# Fitting a nanobody to a Streptomyces N-acetyltransferase domain

A protein surface that mixes aromatic rings with charges of both signs poses an awkward chemical problem. A binder must cover the nonpolar parts closely without stripping water from charged groups that it cannot pair. The surface here belonged to an N-acetyltransferase domain-containing protein from Streptomyces, and the binder was a 112-residue nanobody. All structures and outcomes below were computed from models of the interface, not measured.

Target sequence, possibly one domain of the protein: MTAMQTRHARPDDAAAVAGVHVRSWQVAFSGLVPQHYLDAMTPSREEPAWKTRIAAARWPALGVLVAETEAGIVGFAGFGPSEGIPAIAETGTLYAEPEVWGTGIGKQLMLATMATLERADYTQASNC

Starting nanobody: EVQLVESGGGLVQAGGSLRLSCVASGITLFFNRLAWYRQPPGNERDWVATIILGRTNYADSVKGRFTVSRDNAKNTLYLQMNSLEPEDTATYYCWDGTYYIWGQGTLVTVSS

Structure prediction before any mutation:
Amino acid sequence: MTAMQTRHARPDDAAAVAGVHVRSWQVAFSGLVPQHYLDAMTPSREEPAWKTRIAAARWPALGVLVAETEAGIVGFAGFGPSEGIPAIAETGTLYAEPEVWGTGIGKQLMLATMATLERADYTQASNC
Amino acid sequence: EVQLVESGGGLVQAGGSLRLSCVASGITLFFNRLAWYRQPPGNERDWVATIILGRTNYADSVKGRFTVSRDNAKNTLYLQMNSLEPEDTATYYCWDGTYYIWGQGTLVTVSS
Repeated sequence: MTAMQTRHARPDDAAAVAGVHVRSWQVAFSGLVPQHYLDAMTPSREEPAWKTRIAAARWPALGVLVAETEAGIVGFAGFGPSEGIPAIAETGTLYAEPEVWGTGIGKQLMLATMATLERADYTQASNC
Repeated sequence: EVQLVESGGGLVQAGGSLRLSCVASGITLFFNRLAWYRQPPGNERDWVATIILGRTNYADSVKGRFTVSRDNAKNTLYLQMNSLEPEDTATYYCWDGTYYIWGQGTLVTVSS
């Protein structure tokens, strides 16, 4: 198993996060949605939104964790308050590079997210 | 620049209909978890409806009256509101759950 560390995302990680997001969706939805929508999705188009999301972090209640190996960032998990119910946390974004699916990285990211949320002032968490 | 912009709000009599629009710029909506929320005057923001790809869910108070949809070619999210009641009076917001982005809101007033 390749060594993997989780850490807080930094704004400079936005390009890598956008890449993981786009590649994960392109693989997951290939053949399930019209191809031109997948083709229009590029890391460079998504990167500014991810940079803003990452920069807005307020640890431990709102943020993005990255999973990093020697090869770079291979996964991430976003979390924050459930909109309209601020006492409830939401873990609505968890993505990994297709090449590492089934290697346990998703579980490690989820465990690190839950550990982070335990330090926040939420009463419960939900997965969207 | 990443933005969500709502429109279509206004004054309508009870029993009437309105269609709200939310146009996105700087992002593509197709793959994202999208929702409508509303904030009645003097109250907290309440969830109304969610759409992700083809799957939709609604708050009990609006089921059968409201329909969320999107036009991917126009990068636009819609809320069709039928059989409006005075209790539906609120500022309506669209929300992108992938990026945690809110629109500025559009006011709907339902007169009795």

Numbering runs sequentially along each chain, without an antibody numbering scheme. Residues belong to the nanobody unless identified as the target's. Each trial was made from the best design so far and compared with it.

## CDR1 and the neighboring loops

The starting design could not be placed reliably on the target, so none of its residues had established contacts. Trial 1 made F31Y, adding a hydroxyl to a ring in CDR1. Predicted binding was essentially unchanged. Tyr31 lay against the target's Trp25 and Met41, suitable partners for an aromatic ring, but the mutation was not kept.

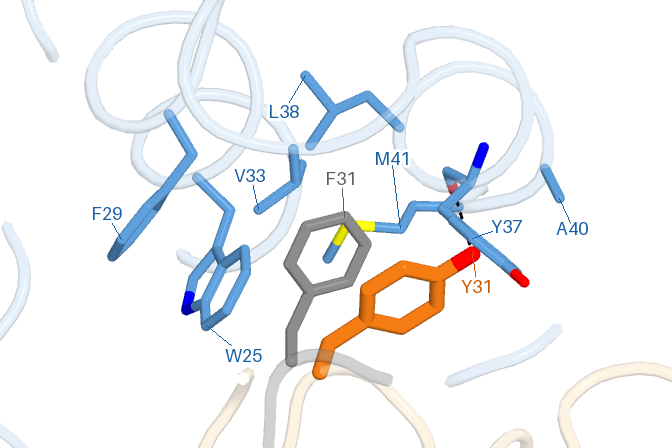
F31Y near the target's Trp25 and Met41, with the old side chain gray, the new one orange and target residues blue. The close-ups each come from a single predicted structure, whose polar contacts are dashed; the discussion ignores those that don't recur across predictions.

Trial 2 gave a flexible CDR1 glycine a small polar side chain through G26N. The predicted effect was neutral. The pose remained uncertain, and the glycine stayed.

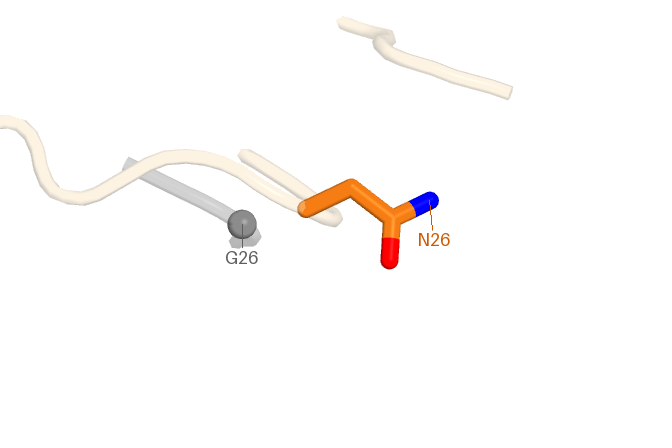
G26N, with no target residue close enough to be drawn.

Trial 3 combined F31M and R33L in CDR1 with T98I and Y100W in CDR3. The result was a predicted loss. The set removed a positive charge and added nonpolar surface, but no reliable pose emerged and no single mutation could be blamed.

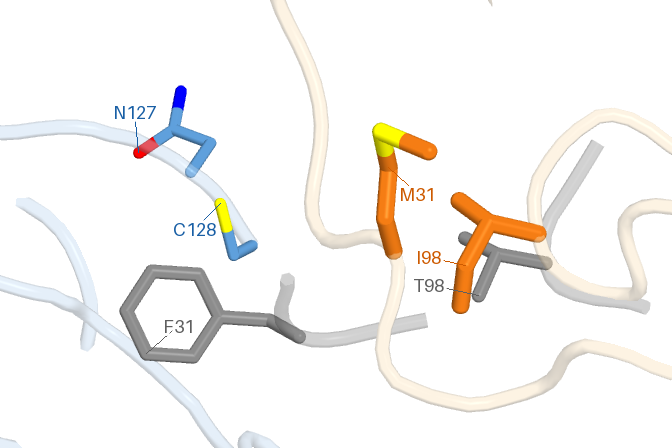
F31M and T98I near the target's Asn127 and Cys128, with the old binder laid onto the new pose.

In trial 4, F31L exchanged the aromatic ring for a branched aliphatic side chain. Predicted affinity stayed about level, and the nanobody still had no settled position.

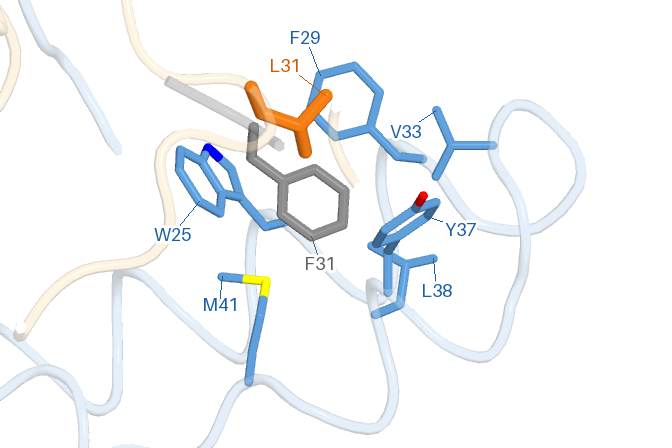
F31L near the target's Trp25, Phe29 and Tyr37.

Trial 5 replaced a small polar CDR3 residue with a ring, T98F. This was computed to be neither favorable nor unfavorable. Phe98 nestled against the target's His21, Trp25, Trp50 and Thr93, while its backbone hydrogen-bonded to target Arg53. Plausible contacts alone did not amount to a gain, and Thr98 was retained.

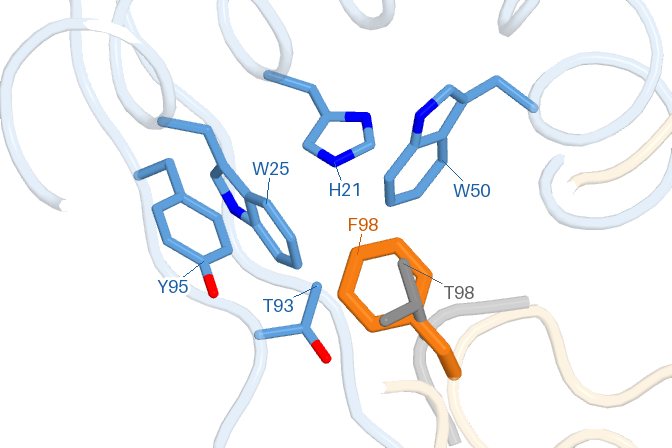
T98F among the target's His21, Trp25, Trp50 and Thr93.

Trial 6 altered all three loops with T28D, F30L, L53S and G97L. Predicted affinity decreased. With the placement uncertain before and after, the new charge, the smaller side chains and the lost glycine all remained possible causes.

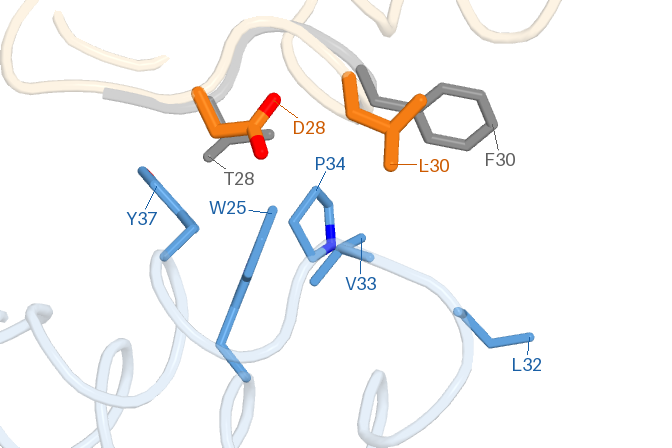
F30L and T28D near the target's Trp25, Pro34 and Tyr37, with the old binder laid onto the new pose.

## Side chains across the three loops

Trial 7 made R33F alone, exchanging a positive charge in CDR1 for a nonpolar ring. The predicted effect was negative. No dependable contacts explained it, but both variants lacking Arg33 had now fared worse, suggesting that its charge or hydrogen bonding mattered.

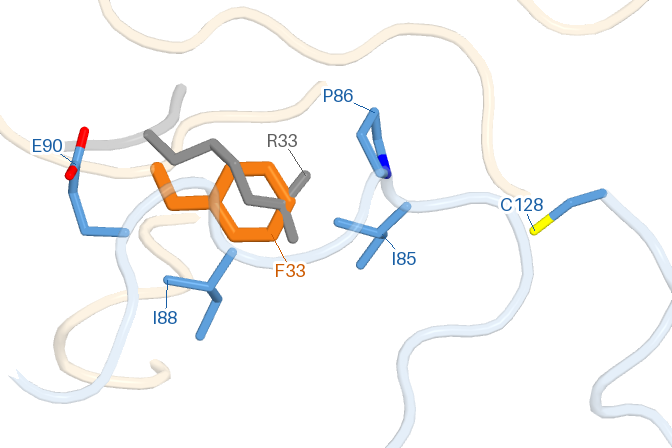
R33F near the target's Ile85, Glu90 and Cys128.

In trial 8, Y100G removed a CDR3 side chain entirely. Predicted binding was reduced. Glycine offers little packing surface and loosens a loop, either of which might have been responsible, although the pose was too doubtful to tell.

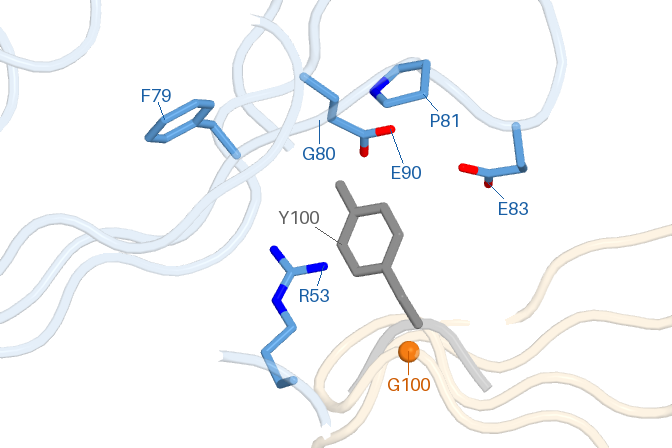
Y100G near the target's Arg53, Phe79 and Glu83.

Trial 9 enlarged the ring at position 31 through F31W. There was no clear predicted gain or loss, and no reliable pose. Tyrosine, leucine and tryptophan had each performed much like phenylalanine, so this background showed little preference among large, mostly nonpolar residues.

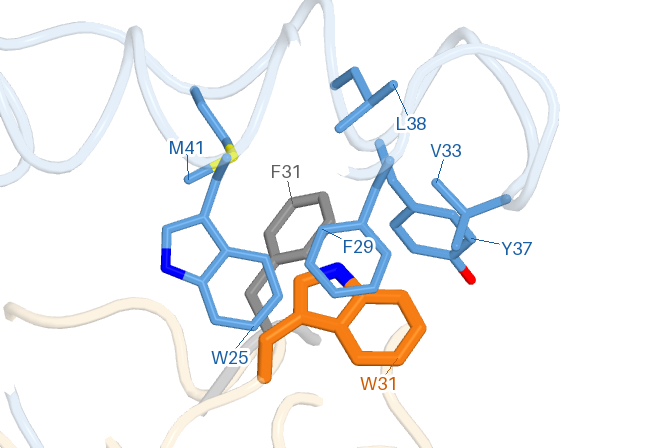
F31W near the target's Trp25, Phe29 and Met41.

Trial 10 introduced an aromatic residue into CDR2 with L53Y. Predicted binding was about the same. The placement stayed unresolved, and the starting sequence remained the best design so far.

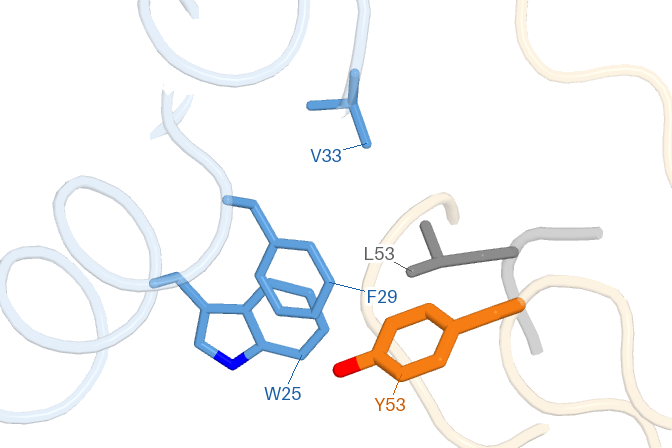
L53Y near the target's Trp25, Phe29 and Val33.

Trial 11 returned to Gly26, still without known partners, with G26Y. Predicted affinity increased, and the mutation was carried forward. The nanobody now took a defined pose, yet Tyr26 made no consistent contact with the target, so direct packing did not explain the gain. The ring may have influenced the shape of CDR1 in a way that asparagine had not.

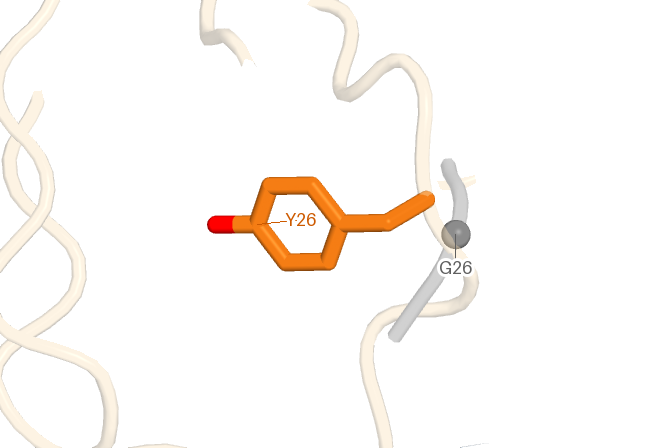
G26Y, with no target residue within drawing distance.

Trial 12 combined the reversion Y26G with T28N, I52L and T98I. Of the original residues, only Thr98 reached the target with any consistency, grazing its His21, Trp50 and Arg53. The combination was computed to be unfavorable. Ile98 packed against target Trp50 and Tyr99 gained a hydrogen bond to target Glu46, but Gly26 and Asn28 only brushed the surface. Val2 lost the target's Pro48 and Thr52, and Ile27 lost its Arg45. Giving up Tyr26 probably contributed, though this trial did not isolate it.

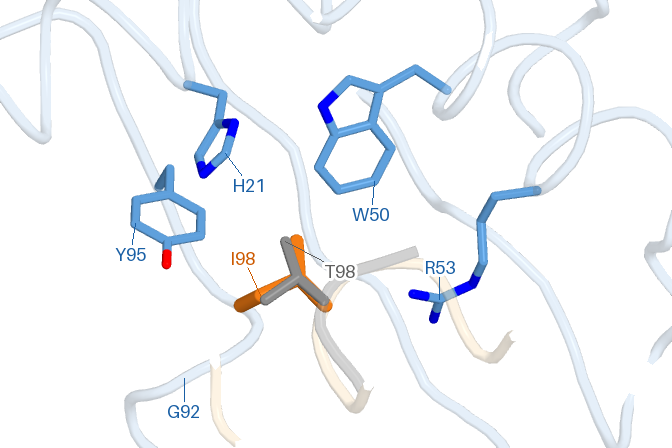
T98I near the target's His21, Trp50 and Arg53.

## CDR2, CDR3 and the target's charged residues

Trial 13 made Y99D in CDR3, where the tyrosine had rested on the target's Ala49 and Trp50. A large predicted loss followed, and the pose became unreliable. A short carboxylate is costly to take out of water and probably could not replace a broad ring on this nonpolar helical patch.

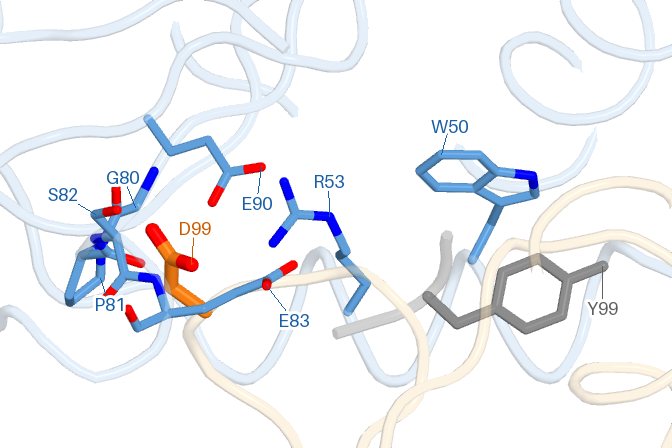
Y99D near the target's Trp50, Arg53 and Glu83, with the variant laid onto the earlier design's pose.

Trial 14 made T50R in CDR2, where threonine had only skimmed target Glu83. Predicted binding was greatly improved, and Arg50 was kept. It formed a salt bridge with the target's Glu90, hydrogen-bonded to its Ser82 and lay along its Glu83. A long, positive side chain likely suited this acidic patch because it could reach and pair with groups that threonine could not. The nanobody also shifted: Ser25 gained a backbone hydrogen bond to target Arg45, and Ile27 moved from that residue to the target's Tyr37 and Met41. Val2 left the target's Pro48 and Thr52.

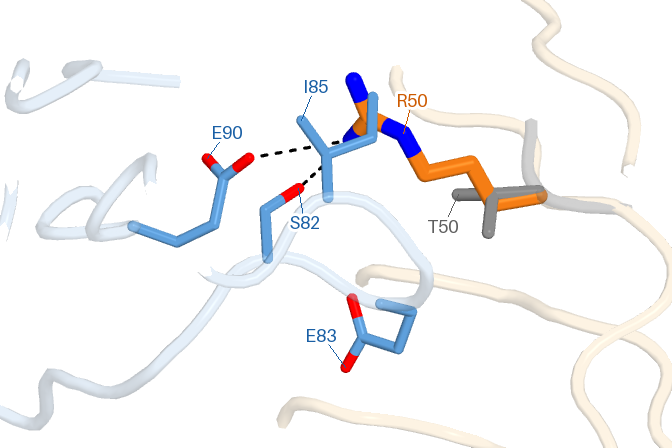
T50R beside the target's Ser82, Glu83 and Glu90.

Trial 15 tested T98I alone, at a threonine whose backbone hydrogen-bonded to target Arg53. Predicted affinity decreased sharply. Ile98 preserved that bond and added packing against target Trp50, but the pose moved. Although Val2 and Asn72 found new partners, the Ser25 hydrogen bond disappeared, as did Ile27's contacts with the target's Tyr37 and Met41. In this background, the local packing apparently did not make up for the disturbance to CDR1.

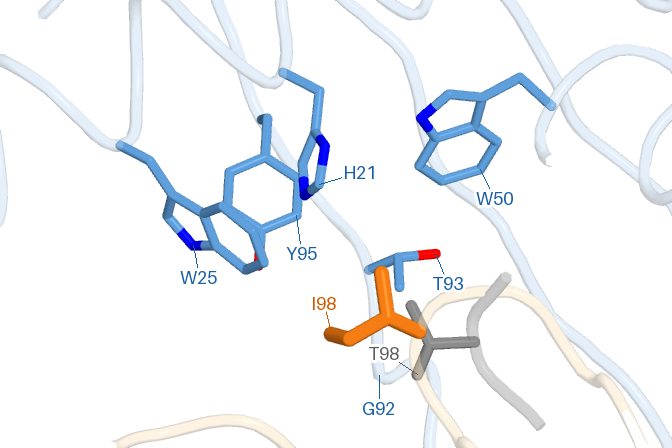
T98I among the target's His21, Trp25 and Trp50.

Trial 16 joined R33Y, I52L, L53P and G97P. Arg33 had formed a salt bridge with target Glu83 and packed against target Glu90, despite lying near the like charge of target Arg53. Ile52 had rested on the target's Cys128, which Leu53 grazed, while Gly97 brushed its Arg53 and Glu83. The predicted effect was strongly negative, and no trustworthy pose remained. Losing the salt bridge would fit the earlier results at position 33, but two new prolines could also have distorted the loops.

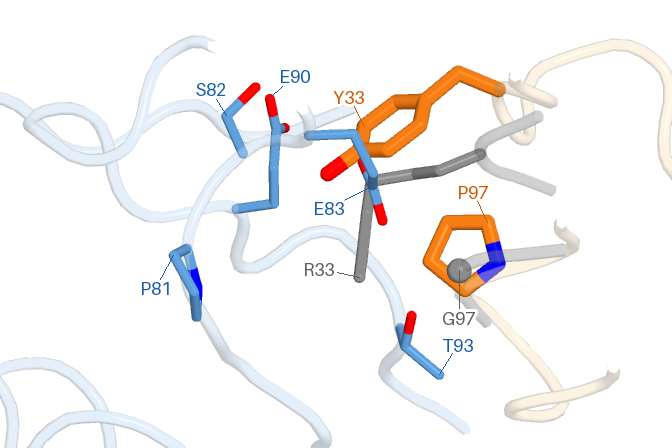
R33Y and G97P near the target's Ser82, Glu83 and Glu90, with the variant laid onto the earlier design's pose.

## CDR1, CDR3 and the target's helices

Trial 17 combined T28A, T98I, Y99K and Y100R. Thr28 had packed against the target's Trp25 and Met41, and Thr98 had made the backbone bond to its Arg53. Tyr99 had covered the target's His21, Glu46, Ala49 and Trp50, hydrogen-bonding to the glutamate, while Tyr100 lay on its Arg53 and Leu62. Predicted binding was heavily reduced, and the nanobody lost its defined placement. Replacing two packed rings with positive charges near target Arg53 was a plausible cause, though the four effects could not be separated.

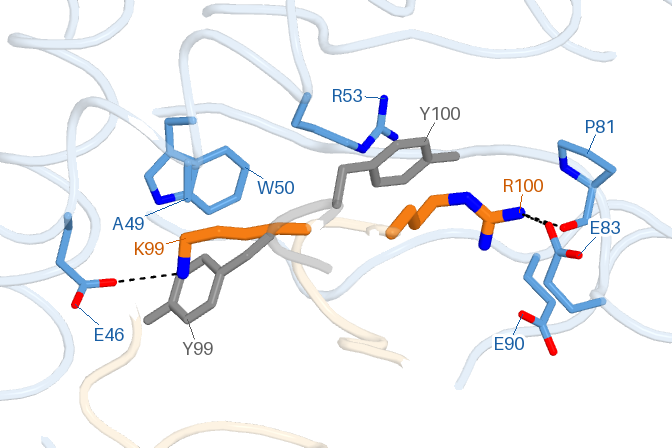
Y100R and Y99K near the target's Glu46, Trp50 and Arg53.

Trial 18 made T28P, G54D, T98I and Y100F. Thr28, Thr98 and Tyr100 had the contacts just described, and Gly54 had no regular partner. The set brought a predicted gain, and all four mutations were retained. Pro28 packed against the target's Trp25, Tyr37 and Met41. Ile98 added target Trp50 while keeping its backbone bond, Phe100 held the same partners as tyrosine, and Asp54 made no lasting contact.

As in trial 15, the Ser25 bond and the Ile27 packing were lost. This time, however, Tyr26 reached target Arg45, and Phe30 settled against the target's Pro34 and Tyr37. These new CDR1 contacts may explain why T98I was tolerated here, but no single mutation could take the credit.

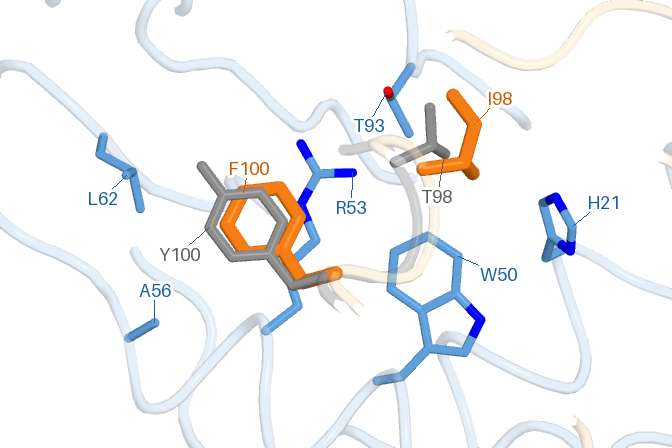
Y100F and T98I near the target's Trp50, Arg53 and Leu62.

Trial 19 made N32D at a CDR1 residue that only grazed target Trp25. Predicted affinity was about unchanged. Asp32 made the same marginal contact, so its charge probably had little to act on. The hydrogen bond from Arg50 to target Ser82 disappeared without an evident cost, and Asn32 was kept.

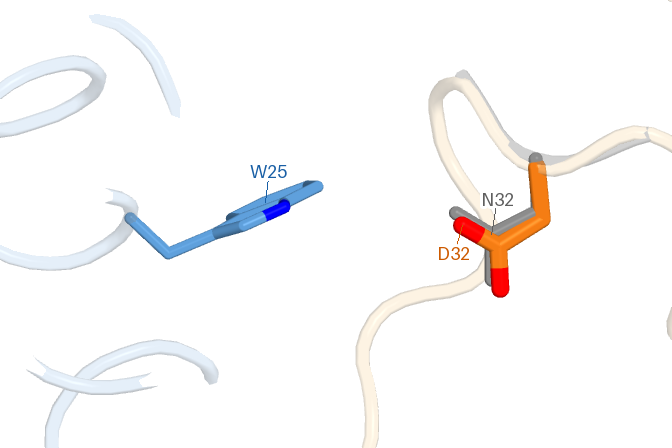
N32D beside the target's Trp25.

## The interface as a whole

The best design overall came from trial 18 and carried G26Y, T28P, T50R, G54D, T98I and Y100F. Its predicted binding was far better than that of the start, and its interface was modelled with confidence.

Final nanobody: EVQLVESGGGLVQAGGSLRLSCVASYIPLFFNRLAWYRQPPGNERDWVARIILDRTNYADSVKGRFTVSRDNAKNTLYLQMNSLEPEDTATYYCWDGIYFIWGQGTLVTVSS

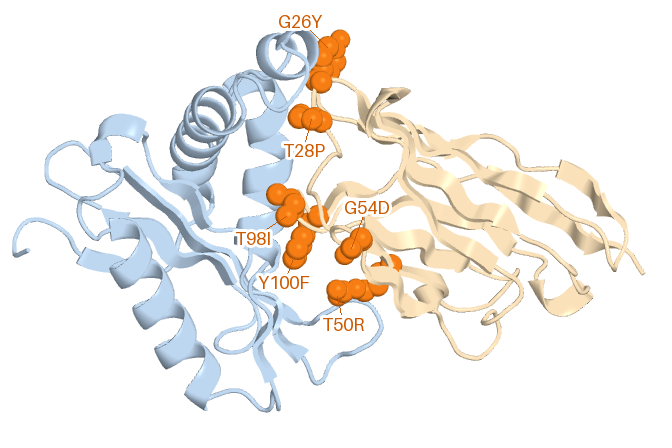
The final complex, with the target pale blue, the binder pale orange and side chains that differ from the start as orange spheres.

The predictions favored long, positive side chains facing the target's Glu83 and Glu90. Arg50, the largest gain from a single mutation, ended up forming salt bridges with both. Arg33 paired with target Glu83, around which Ala35, Trp47 and Trp95 also packed.

Against the helices, the models favored rings and nonpolar surface. Tyr99 covered the target's Ala49 and Trp50 while hydrogen-bonding to its Glu46, and Phe100 lay on its Arg53 and Leu62. The backbones of Gly97 and Ile98 also hydrogen-bonded to target Arg53. In CDR1, Pro28, Phe30 and Phe31 spread over the patch formed by the target's Trp25, Phe29, Pro34, Tyr37 and Met41, while Tyr26 and the framework's Val2 met its Arg45.

The predictions argued against removing Arg33, placing a charge at position 99 or stripping the ring from position 100. They also discouraged adding nonpolar contact for its own sake: isoleucine at position 98 was unfavorable alone, and was part of a gain only when accompanied by other mutations and a repacked CDR1.